Student: The target is the TUDOR domain of a hypervirulence associated protein from Hymenobacter: MSKEPRSSTFSVGQRVEASHSNPKYNQRQGPITEKVGGGVYAVRFAERTRTVAKRTVTDPAETKNFKLGSLQLVAAAQAPDGEPGAAVQGTLFG
The starting nanobody is: QVQLQESGGGLVQPGGSLRLSCAASGSISGILLMGWYRQPPGKQREWVATIISGGGTNYADSVKGRFAISRDNAKNTVYLQMNDLKPEDTAVYYCNAVDERRESWGQGTQVTVSS

In silico complex, binder last:
């Protein structure tokens, strides 16, 4: 049998993978952005693409809430190459 | 896309200190959070610390009380102050940023804690 410890809580910043019946959310990874309360966590998903029946489907970036039991800690994802950014003028966080 | 450049890694004795820097450029006004991860030799990359746009910080249990994440918004830089360093802190440290669409990673900076 598995010897995995199960986490009883998560911290903001930890990376998780979600389990969900909707393919838009299933096996999607991202950092926890908020402890909403009552065992519920907000997770930020970056934009992703996937192939379904040889078609490309884009799942947009979004924040979605999950219960603890729907989340599992994961190793950090590989950084993708980005598109050219908007103007570089601005301040961090703002 | 956001570009990230880490610096500040090096060789240090146990009990010593280092300060890592992560300079952000590009589309930085949309960044929601930034953080540090590390990959020890032969292990998976693990989360270390996060700072969110509202200023909140969180740490892995293994570094609480020894590491501090902070930011200087005028320099578009996030820092990781590492104190009381231990051999198990030896790793390549990676900066990460999550913006409205994507995640970005730096190239990593080596931290080696050894006598």
Where do they meet?

Tutor: Numbering runs sequentially along each chain. The binder's CDR1 lies against target P31, R44, L92 and F93, while CDR3 reaches P31, R15, R44 and E47. CDR2 and the framework cover target V12 and G13, and the framework also meets A75 and A76. All structures and binding effects here are computed, not measured. Each variant is compared with the reference, the best design so far.

Student: What does D99->W do in the binder's CDR3?

Tutor: It is predicted to be harmless, with no real gain. Aspartate only grazes target R44, and so does the much larger tryptophan. Binder R45 adds a hydrogen bond to target Q78, but the reference stays.

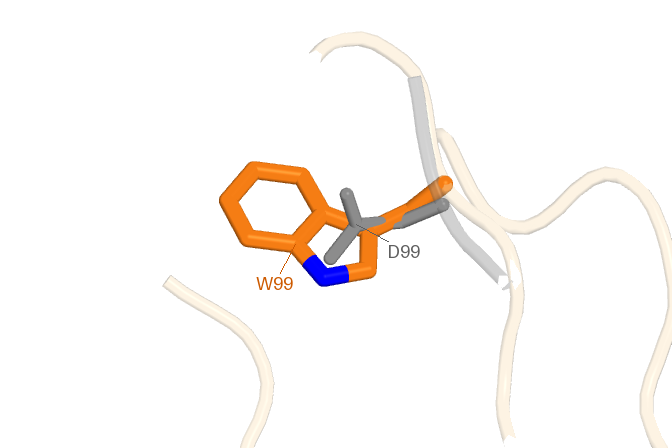
D99->W, with no target residue near enough to draw; close-ups show old side chains in gray, new in orange and target residues in blue. Dashes in these pictures mark polar contacts in a single prediction; a bond that most other predictions lack is treated as absent in the text.

Student: And V98->H, next door?

Tutor: That is predicted to strengthen binding, and it becomes the reference. Histidine packs against target P31 as valine does, and binder R45 gains a backbone hydrogen bond with target A76. A flat ring may suit the proline surface better.

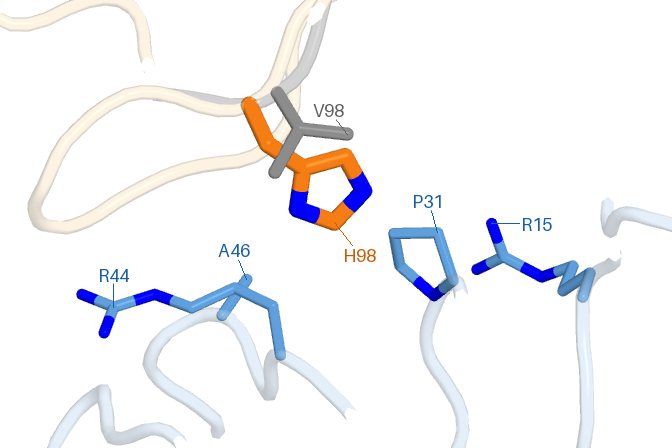
V98->H with target R15, P31, R44 and A46.

Student: What about R102->Y, also in CDR3?

Tutor: It ranks better and is carried forward. Arginine brushes target A46, tyrosine brushes A46 and E47, and binder N58 stops packing against target V12. These contacts don't explain the gain.

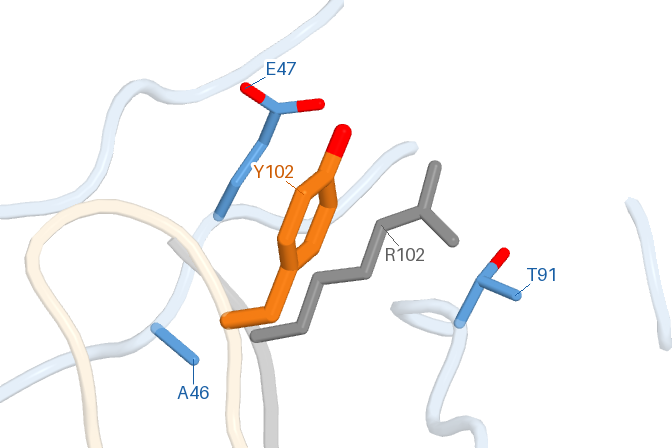
R102->Y with target A46, E47 and T91.

Student: Suppose CDR3 takes E100->V, E103->I and S104->E together.

Tutor: That variant is far less likely to bind, by the model, and has no reliable pose. In the reference, binder E100 hydrogen-bonds through its backbone to target R44, E103 forms a salt bridge with target R15, and S104 has no lasting contact. Isoleucine cannot make that bridge, but no replacement can be blamed individually.

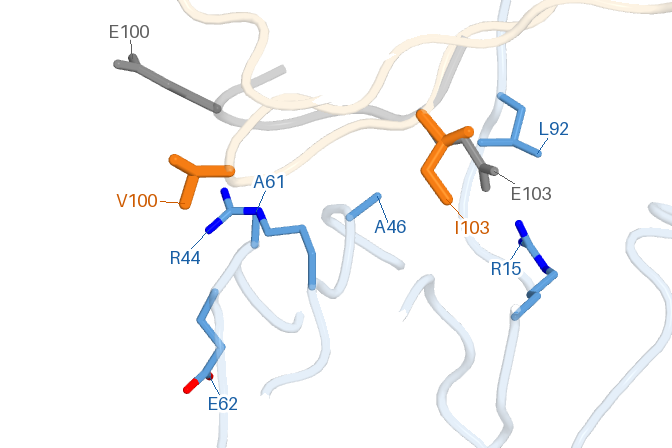
E103->I and E100->V overlaid on the reference pose, with target R15, R44 and A46.

Student: How about L32->E in CDR1, with E103->T and S104->G?

Tutor: The set is expected to reduce affinity sharply, and no dependable pose emerges. It puts a charge where leucine packs against target R44, removes the acid paired with target R15, and probably loosens CDR3. Any of these could contribute.

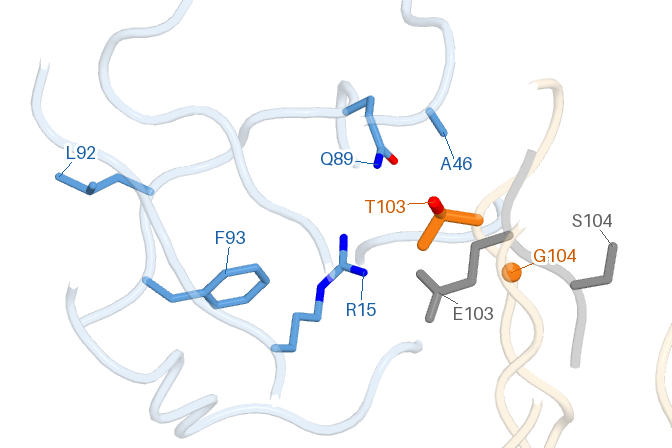
E103->T and S104->G with target R15, A46 and L92.

Student: What does L32->F do by itself?

Tutor: It is predicted to weaken binding. Phenylalanine still lies against target R44, and new contacts include a salt bridge from binder E100 to R44. However, binder Y37 and R45 lose contacts with target A76, and W47 loses its hydrogen bond to target G13. The larger ring may disturb how the framework sits.

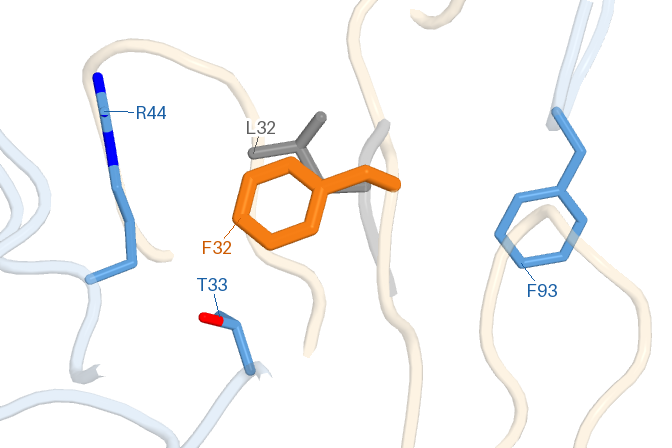
L32->F with target T33, R44 and F93.

Student: And H98->G in CDR3?

Tutor: It ranks far worse, and the model cannot place the binder with confidence. In the current reference, histidine rests against both target P31 and R44. Glycine has no side chain to cover either, and its flexibility may also unsettle the loop.

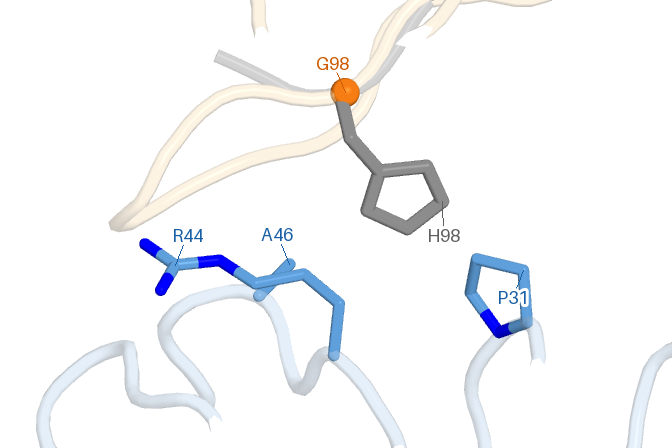
H98->G overlaid on the reference pose, with target P31, R44 and A46.

Student: Take L33->T in CDR1, with E100->P and R101->F in CDR3.

Tutor: Together they are predicted to be very harmful, leaving no trustworthy pose. Binder L33 normally packs against target P31, E100 bonds to target R44 through its backbone, and R101 holds target E47 by a salt bridge and backbone hydrogen bonding. Threonine offers less nonpolar surface, proline constrains the backbone, and phenylalanine has no charge. Their effects can't be separated.

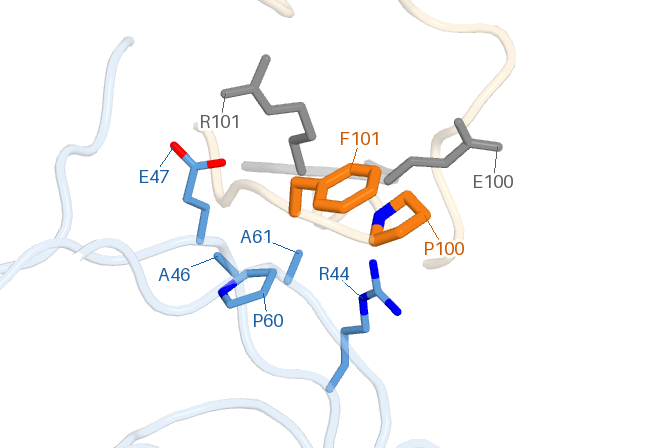
R101->F and E100->P overlaid on the reference pose, with target R44, A46 and E47.

Student: What happens with H98->V, now that Y102 is present?

Tutor: Restoring valine is expected to reduce affinity. It keeps the contact with target P31 but misses R44, although binder N58 regains its packing against target V12. Across glycine, valine and histidine, more reach over this patch seems to help.

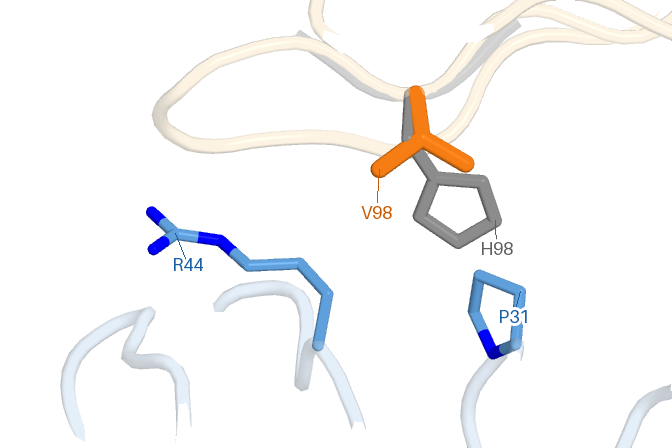
H98->V with target P31 and R44.

Student: And N58->I in CDR2, with R101->A and E103->W?

Tutor: The model finds this variant much less likely to bind and settles on no convincing pose. Binder N58 hydrogen-bonds to the backbone of target V12 in the reference, which isoleucine's side chain cannot do. The charges pairing with target E47 and R15 also disappear. Losing those salt bridges is a plausible cause, though it isn't isolated.

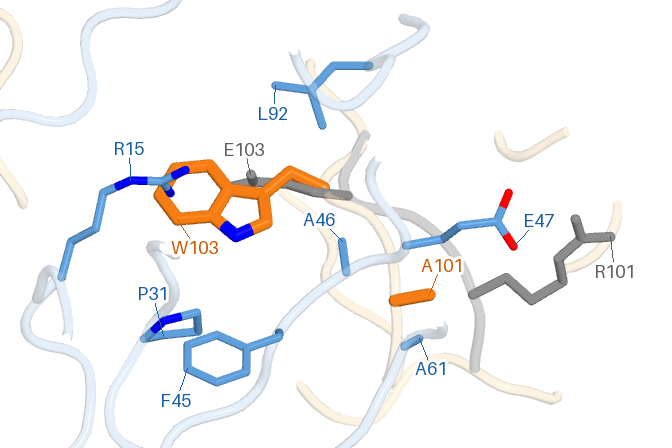
E103->W and R101->A overlaid on the reference pose, with target R15, A46 and E47.

Student: What about L32->D, beside target R44?

Tutor: It is predicted to weaken binding greatly. Aspartate does form a salt bridge with R44, and a few contacts appear elsewhere. Yet the framework loses the same contacts with target A76 and G13 as it does with phenylalanine. Leucine's shape and nonpolar packing apparently matter more here than a matching charge.

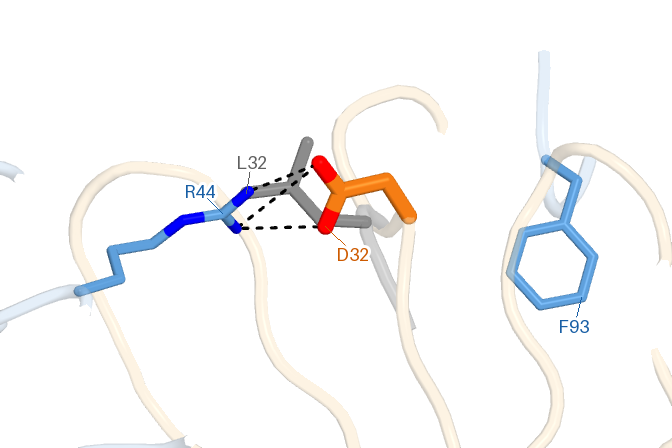
L32->D with target R44 and F93.

Student: How do I52->M and N58->Y in CDR2 fare with E100->Q?

Tutor: The combination is expected to enhance affinity and becomes the reference. Methionine packs against target T33, which isoleucine hardly reaches. Tyrosine trades asparagine's hydrogen bond for packing against target V12. Glutamine keeps the backbone bond to target R44, which needs no side-chain charge. Closer CDR2 packing may be the reason, but the credit belongs to the set.

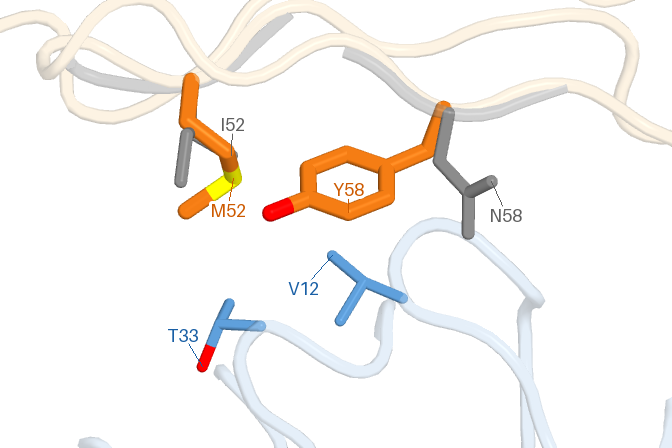
I52->M and N58->Y with target V12 and T33.

Student: Consider I31->L and L33->I in CDR1, plus Y58->R.

Tutor: This ranks much worse. The pose moves, and leucine at 31 fails to keep isoleucine's contact with target F93. Binder I33 still meets target P31, and R58 still meets V12, but binder G26 and S27 lose their hydrogen bonds to the target's A87 to Q89 stretch. This variant alone can't show which replacement is responsible.

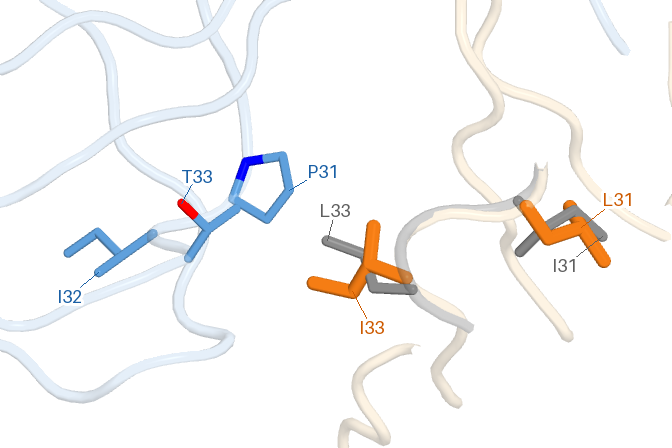
L33->I and I31->L with target P31, I32 and T33.

Student: And M52->H in CDR2?

Tutor: A large loss of affinity is predicted. Histidine only skims target T33 and F93, whereas methionine packs against T33, and binder W105 loses target P80. The earlier isoleucine also makes little contact, so lost packing may be only part of it. A rigid, polar ring may fit poorly here.

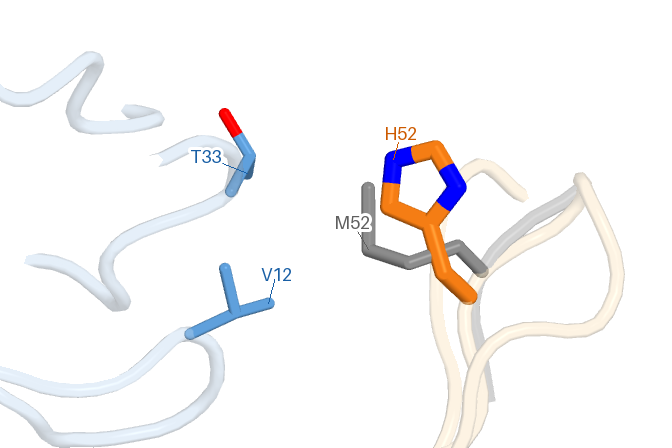
M52->H with target V12 and T33.

Student: What does S27->T do in CDR1?

Tutor: It ranks about level, so serine stays. Serine's hydrogen bond to target Q89 gives way to a glancing contact, while binder M34 loses target L92 and W105 loses P80. That hydrogen bond seems dispensable.

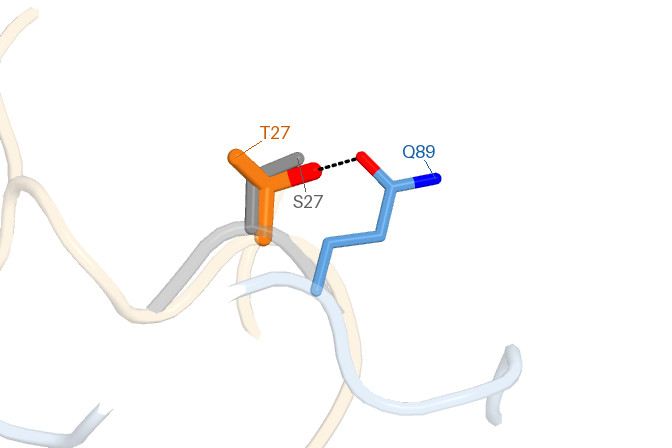
S27->T with target Q89.

Student: And Y58->R alone?

Tutor: It is predicted to be very harmful. Both side chains pack against target V12, so the contacts don't explain the drop. A positive charge may be unwelcome beside this nonpolar residue, where neutral asparagine and tyrosine are accepted. This replacement could suffice to explain the earlier triple's loss, leaving I31->L and L33->I unjudged.

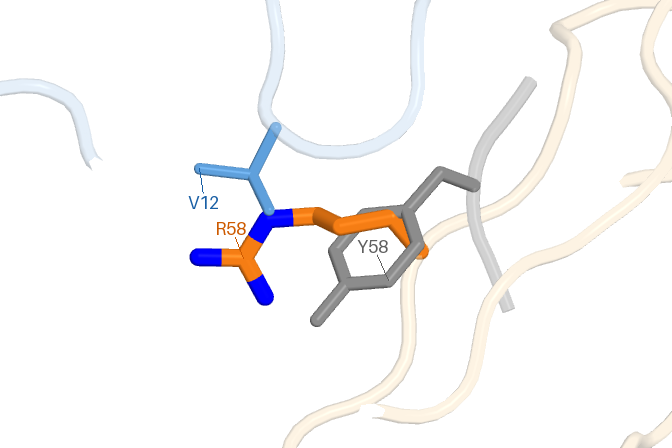
Y58->R with target V12.

Student: Which design comes out best?

Tutor: The one carrying I52->M, N58->Y, V98->H, E100->Q and R102->Y. It ranks far better than the start, with a confidently predicted interface.
Its sequence is: QVQLQESGGGLVQPGGSLRLSCAASGSISGILLMGWYRQPPGKQREWVATIMSGGGTYYADSVKGRFAISRDNAKNTVYLQMNDLKPEDTAVYYCNAHDQRYESWGQGTQVTVSS

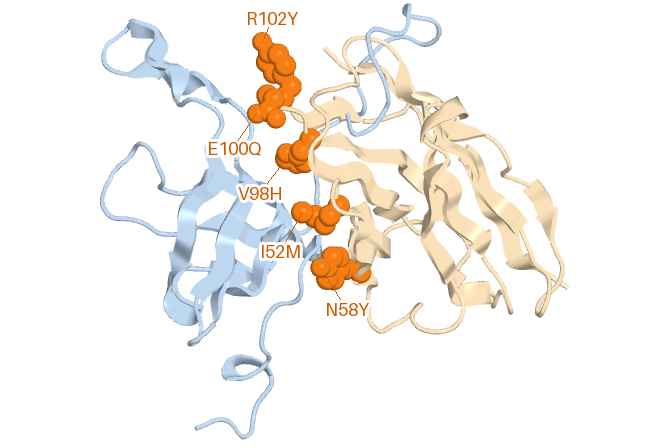
The final complex, with the target pale blue, the binder pale orange and side chains that differ from the start as orange spheres.

Student: So what does this target want from a binder?

Tutor: The predictions favor histidine at binder 98, spanning target P31 and R44, and leucine at 32 against R44. In CDR2 they favor flexible, nonpolar methionine at 52 against target T33 and neutral tyrosine at 58 against V12, though these arrive together with Q100.

They also favor keeping binder R101 and E103 opposite target E47 and R15. Every variant removing either fares badly, but always alongside other replacements. Nonpolar binder I28, I31 and M34 cover the target's tail around L92 and F93, while framework Y37, R45 and W47 hold target A76 and G13; these roles rest mainly on the modelled structure.

Binder positions 27 and 99 tolerate the replacements tried. The predictions argue against glycine or valine at 98, aspartate or phenylalanine at 32, histidine at 52 and arginine at 58. A new salt bridge is not enough when contacts elsewhere are lost with it.